# Fitting a minibinder to a DUF3263 domain-containing protein

The chemical problem at this site was how to cover a greasy, largely helical surface while accommodating the charged side chains around it. The target, a bacterial DUF3263 domain-containing protein, presented aromatic and aliphatic residues alongside lysine, arginine and acidic groups. All structures and changes in binding described here came from computation, with nothing measured at the bench.

Target sequence: MDKNKEKIYRQLMWDYNISPEEVDKLIKGEAKFAGHYDINNLFRKMLESFPWFIILQIFEIDVIQKLLTDKTINKLRMPDLRNKYKYVKNRLQEIIPTPK

Starting binder, 85 residues: MKKLTKEQKKKLKIKLIILIILYYADNGHTEEEVEKLFKRNRKAIENDEELVIDKKDVKPSPYTKDILKKIKELKKLRKKFAEEN

Backbone model:
């Protein structure tokens, strides 16, 4: 885990005793949870905590496309943030890998 | 004027989409502004033309430097692809 990601994960978990290593394992799919966070709840916390530029550093674009669902967007607390990520979701759908 | 392959155009469009989202999400552009910028540059890629996006399109923000770097990288990639063909 690089030093930049460690700093981001420490900032993300300012409010809980969840280590950067636990966050990293969850994001990599090596664990089902980091504390009480599953991948969808972690992703939502990141969307509420960081600008899009940081999200791009942590997740591959294909992973973002899978995680950025209407269900997740509708749970975002701020209306402006919901509108922001509705736009992002719609634009990402224009990226065309053929599903297999 | 060298034509890009279909696969090269696809790669450029993906990077353009990522860049356009940065404009909206982190650089203070309106949805209308980013749609105009996106459509203009998507057409340029399809028509084997130079990209029409540069530093004047980037508003001051904490991410201005990083966005300018991505514009430079996108233009460099298009040039590299054109030289390969």
């Amino acid at each position: 885990m690089d030093k930049n990601k460690e700093k981001i994960y420490r900032q993300l978990m300012w409010d809980y005793n969840i280590s950067p290593e636990e966050v990293d394992k969850l994001i990599k799919g090596e664990a089902k949870f980091a504390g009480h966070y599953d991948i969808n709840n972690l992703f939502r916390k990141m969307l509420e905590s960081f600008p899009w530029f940081i999200i791009l550093q942590i997740f591959e674009i294909d992973v973002i496309q899978k995680l950025l669902t209407d269900k997740t967007i509708n749970k975002l607390r701020m209306p402006d943030l919901r509108n922001k990520y509705k736009y992002v979701k719609n634009r990402l759908q224009e990226i065309i890998p053929t599903p297999k | 004027m060298k034509k890009l392959t279909k696969e090269q155009k696809k790669k450029l469009k993906i990077k353009l989409i990522i860049l356009i989202i940065l404009y909206y999400a982190d650089n203070g552009h309106t949805e209308e502004e980013v749609e105009k910028l996106f459509k203009r540059n998507r057409k340029a890629i399809e028509n084997d033309e130079e990209l029409v996006i540069d530093k004047k399109d980037v508003k001051p923000s904490p991410y201005t430097k990083d966005i300018l770097k991505k514009i430079k990288e996108l233009k460099k990639l298009r040039k590299k692809f054109a030289e390969e063909n």

The binder's first helix lay across target residues including W52, V88 and I95. Its second helix met target Y87 and R91, and its third met target P51 and F53. Each variant was built on the running best, initially this starting design.

## 1. E35→Y and R42→Q

Relative to the running best, E35→Y with R42→Q was predicted to be detrimental to binding. On helix 2, binder E35 had formed a salt bridge with target R91, while binder R42 only grazed target E94. Losing the bridge may have mattered, but the variant could not be placed reliably, and neither swap was tested alone.

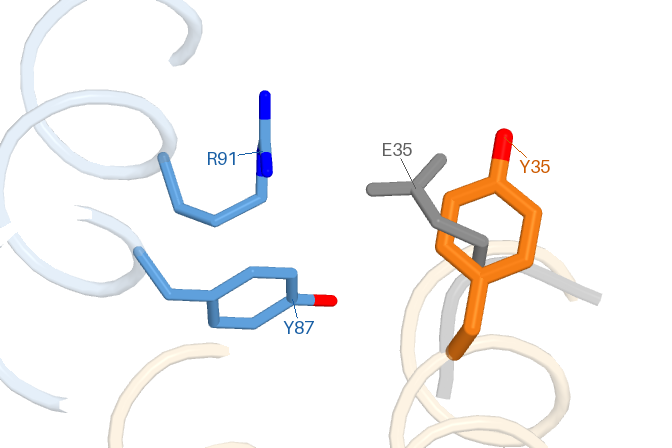
E35→Y near target Y87 and R91, with the old side chain gray, the new one orange and target residues blue. Here and below, any dashes link polar atoms that lie close in one sampled model; the text follows the consensus of the predictions, so the two can differ.

## 2. I21→L

Introduced into this binder, I21→L had essentially no predicted effect on binding. The helix 1 isoleucine had touched target W52, V88, R91 and L92. Leucine kept W52 and V88 and traded the others for Y87, apparently an even exchange between equally sized hydrophobic residues. Isoleucine stayed.

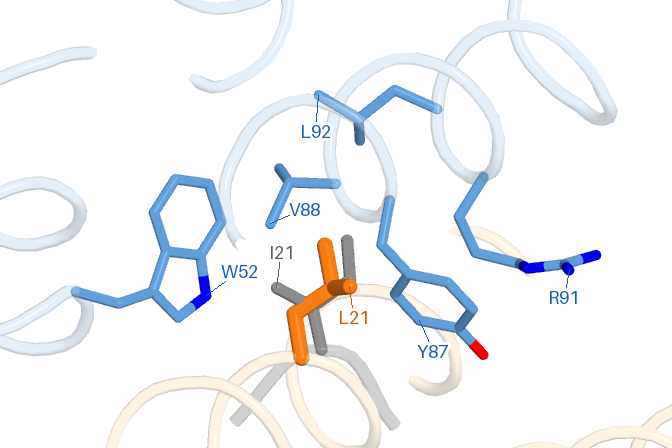
I21→L among target W52, Y87, V88, R91 and L92.

## 3. E31→W

Carrying E31→W, the binder was expected to attach less firmly. The helix 2 glutamate had rested against target Y87. A bulky indole might not have fitted there, though the model gave no dependable arrangement to confirm that.

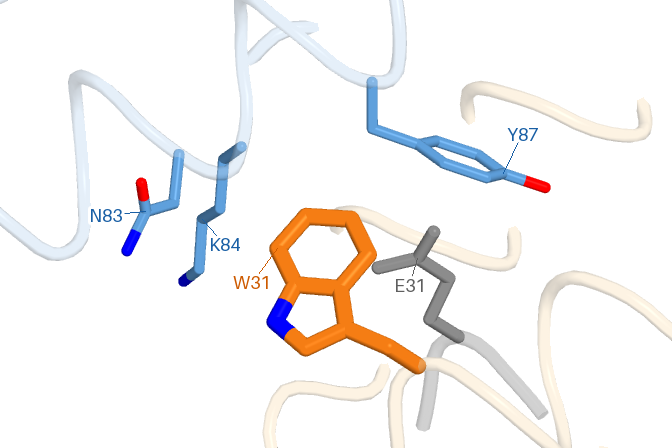
E31→W beside target N83, K84 and Y87.

## 4. I21→Y and V34→Y

In the prediction, I21→Y with V34→Y seemed unfavorable to binding. Binder I21 had sat among target W52, V88, R91 and L92, and binder V34, on helix 2, against target Y87. Two larger rings could have crowded the interface, but their placement remained uncertain.

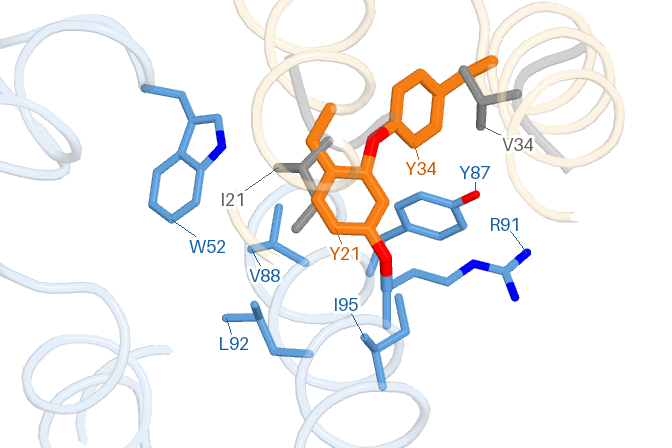
I21→Y and V34→Y with target W52, Y87, V88, R91, L92 and I95.

## 5. I17→Y

The modeled complex suggested that I17→Y left binding about the same. On helix 1, isoleucine had contacted target R91 and I95, whereas tyrosine kept only I95. The ring seemed tolerated without offering an advantage, so the starting design remained the running best.

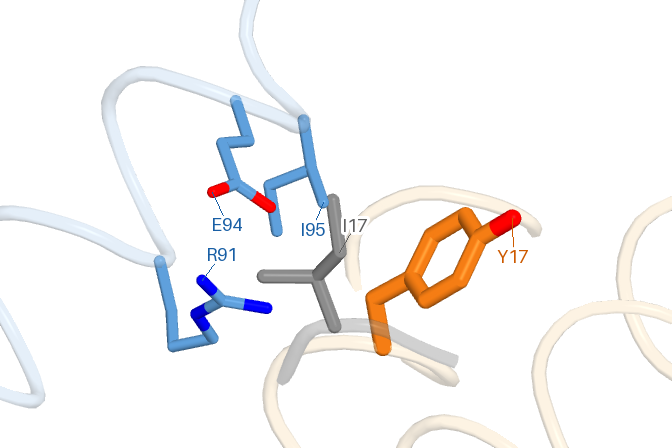
I17→Y near target R91, E94 and I95.

## 6. K10→F and I21→W

Together, K10→F and I21→W compromised the computed affinity. Both lay on helix 1, where K10 had only brushed target P97 and I21 had faced the target patch around W52 and V88. Tryptophan may have been too large for that patch, but with paired swaps and no trustworthy structure, the cause stayed open.

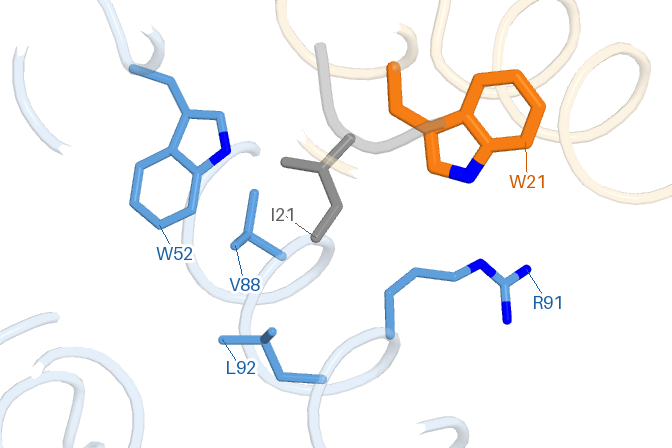
I21→W with target W52, V88, R91 and L92.

## 7. F38→Y

F38→Y was predicted to benefit binding relative to the running best. The helix 2 ring still leaned on target R91 and now also touched and hydrogen-bonded to target E94. The added hydroxyl plausibly suited this charged edge, outweighing a lost contact between binder I18 and target L56. The swap was carried forward.

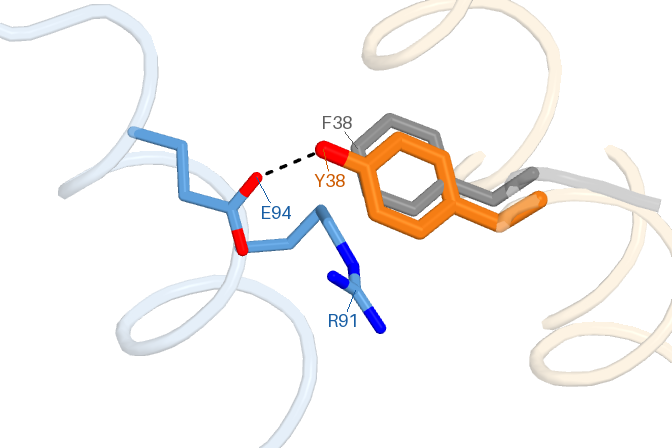
F38→Y beside target R91 and E94.

## 8. K13→F and A25→I

Adding K13→F and A25→I to helix 1 greatly improved predicted binding, and both were kept. Alanine had touched target W52 and K84, with a backbone hydrogen bond to K84. Isoleucine lost that bond but touched both residues and reached target Y85 and V88, while binder I21 lost target R91.

Binder position 13 had no stable contact before or after. Better hydrophobic filling at position 25 was therefore the likelier explanation, although no variant isolated it.

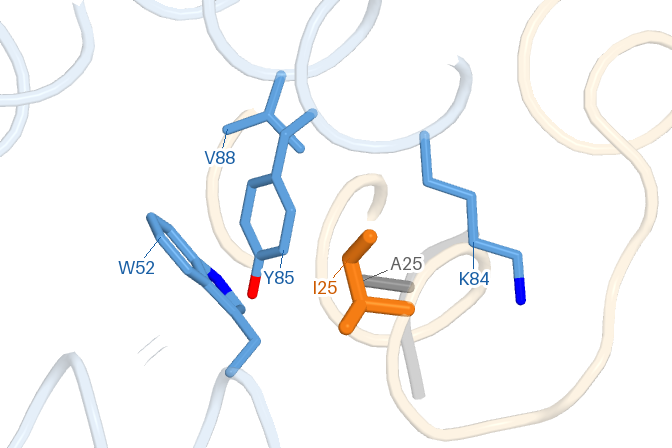
A25→I among target W52, K84, Y85 and V88.

## 9. I17→K and Y38→D

With I17→K and Y38→D, the binder was predicted to hold on less firmly. Lysine kept the contacts with target R91 and I95 and formed a salt bridge with target E94, but brought positive charge close to R91. Aspartate lost tyrosine's contacts with R91 and E94, and binder V34 left target Y87. The new bridge apparently could not offset these costs.

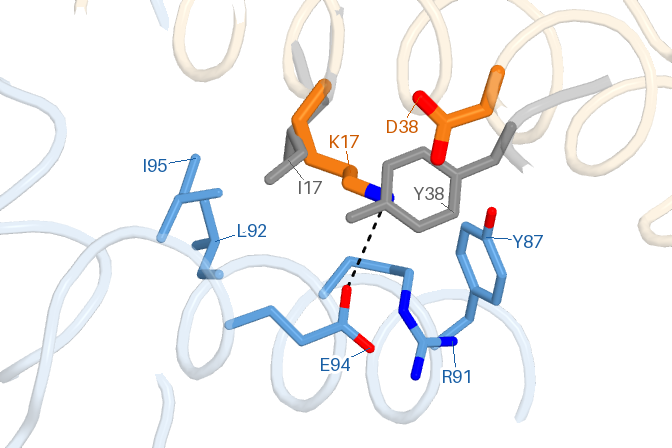
I17→K and Y38→D with target Y87, R91, L92, E94 and I95.

## 10. I21→W and D26→M

Placed in the running best, I21→W with D26→M appeared strongly unfavorable to modeled binding. Binder D26, on helix 1, had hydrogen-bonded to the backbone of target W52 and F53. Methionine lacked the carboxylate for that job and touched only target P51.

Tryptophan exchanged target L92 for Y85, while binder I25 lost target W52 and V88. Crowding and missing hydrogen bonds could both have contributed, despite new contacts earlier in helix 1.

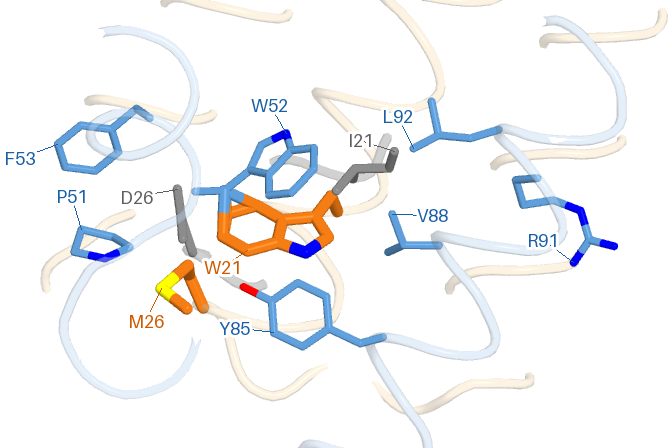
I21→W and D26→M with target P51, W52, F53, Y85, V88, R91 and L92.

## 11. I17→Q and L22→V

The model suggested that I17→Q with L22→V loosened binding substantially. Glutamine stayed against target R91 and I95 and added a hydrogen bond to R91, but binder Y38 lost its bond to target E94. Further along helix 1, leucine had spanned target W52 and F53, whereas the shorter valine reached only W52. Either swap, or both, might have been responsible.

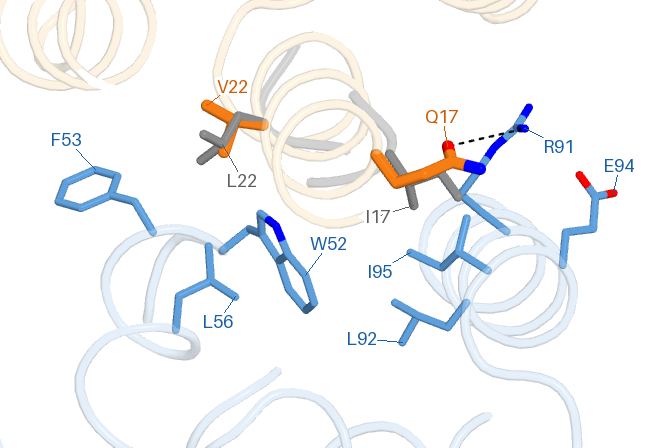
I17→Q and L22→V with target W52, F53, L56, R91, L92, E94 and I95.

## 12. I14→K and D66→I

Introduced together, I14→K and D66→I improved the predicted affinity, and both were carried forward. Binder position 14, on helix 1, still touched target I95, and position 66, on helix 3, still touched target F53. The unchanged partners did not explain the gain, though a hydrocarbon may have suited the F53 ring better than a carboxylate.

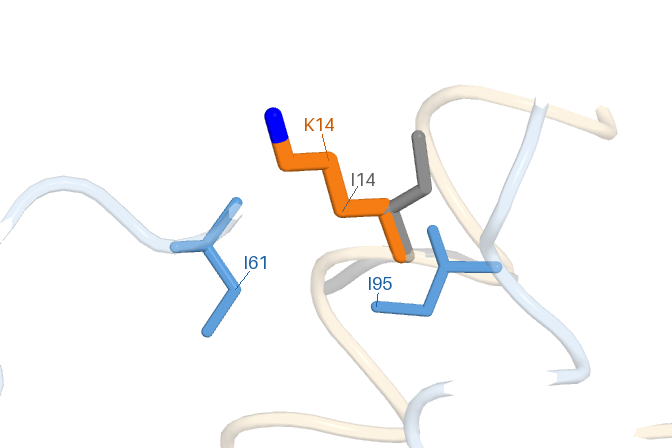
I14→K near target I61 and I95.

## 13. Y38→E

Compared with the running best, Y38→E was expected to harm binding. Glutamate replaced tyrosine's packing and hydrogen bond with a salt bridge to target R91, but sat near the like charge of target E94. Binder E35 lost its own bridge to R91, and both it and binder V34 lost interactions with target Y87. The swap seemed to relocate a bridge at its neighbors' expense.

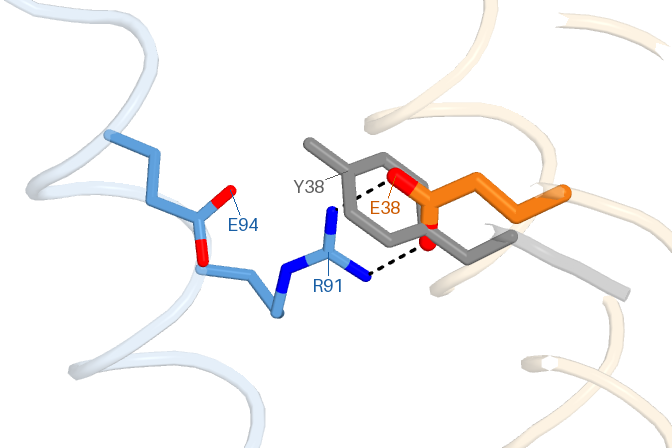
Y38→E beside target R91 and E94.

## 14. Y24→W

In this binder, Y24→W severely impaired predicted binding. Either ring at this helix 1 position lay against target K84 and Y87, so the contacts did not account for the drop. Ring shape or the missing hydroxyl may have mattered.

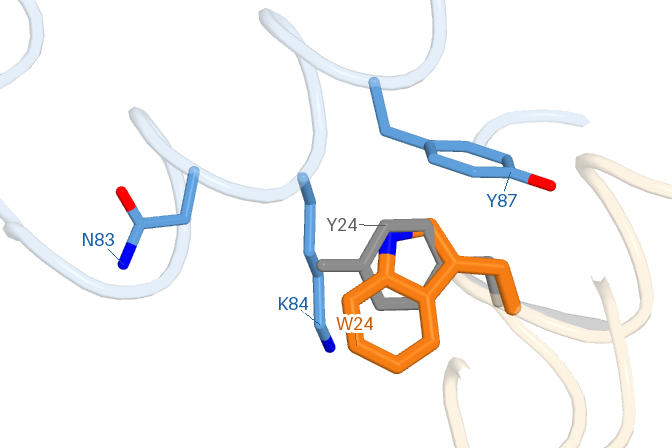
Y24→W near target N83, K84 and Y87.

## 15. I21→G

Carrying I21→G, the binder was predicted to attach far more firmly, and it became the running best. Isoleucine had pressed against target W52, V88 and L92, while glycine scarcely reached W52 and V88. Elsewhere, binder F13 gained target I95, binder I17 gained target L92, and binder K14 formed a salt bridge with target D62.

In exchange, binder I25 lost target V88, binder E35 lost its bridge to target R91, and binder Y38 stopped packing against target E94. Removing the side chain may have let helix 1 settle differently, which would fit the neutral leucine and the poorer variants with large rings here.

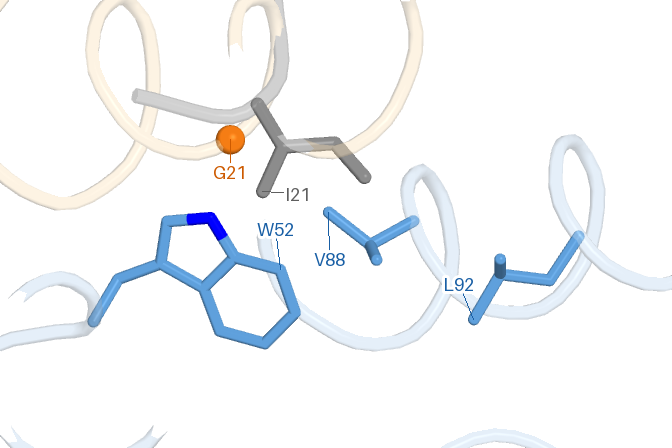
I21→G facing target W52, V88 and L92.

## 16. I66→L

I66→L seemed inconsequential for predicted binding. Both side chains rested on target F53, suggesting that this spot accepted either branching pattern. Isoleucine was retained.

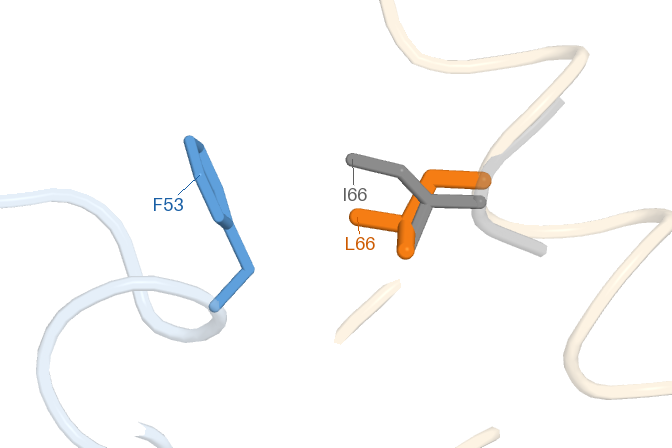
I66→L beside target F53.

## What this target wants from a binder

Variant 15 was the best overall, ranking far above the start with a confidently predicted interface. It carried K13→F, I14→K, I21→G, A25→I, F38→Y and D66→I.

Final binder: MKKLTKEQKKKLFKKLIILIGLYYIDNGHTEEEVEKLYKRNRKAIENDEELVIDKKDVKPSPYTKIILKKIKELKKLRKKFAEEN

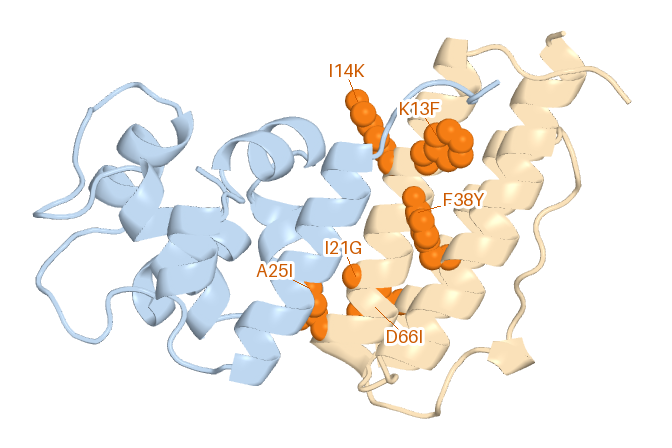
The final complex, with the target pale blue, the binder pale orange and side chains that differ from the start as orange spheres.

The predictions favored a mostly hydrophobic face on binder helix 1, with I17 against target L92 and I95, I18 against target L56 and I61, and L22 and I25 around target W52. Within that face they preferred glycine at 21, and tyrosine over tryptophan at 24. The best design also kept binder D26 bonded to the target backbone and paired binder K14 with target D62.

On the flanks, the predictions favored tyrosine at binder position 38 against target R91, glutamates at 31 and 35 beside target Y87, and isoleucine or leucine at 66 on target F53. Support for binder positions 13, 14, 22, 25, 26 and 35 came only from paired swaps, and position 18 was never varied.

The clearest things to avoid were tryptophan at binder position 24 or 31 and glutamate at 38. Paired swaps also cautioned against large rings at 21, polar residues at 17, a shorter side chain at 22 and removal of the carboxylate at 26.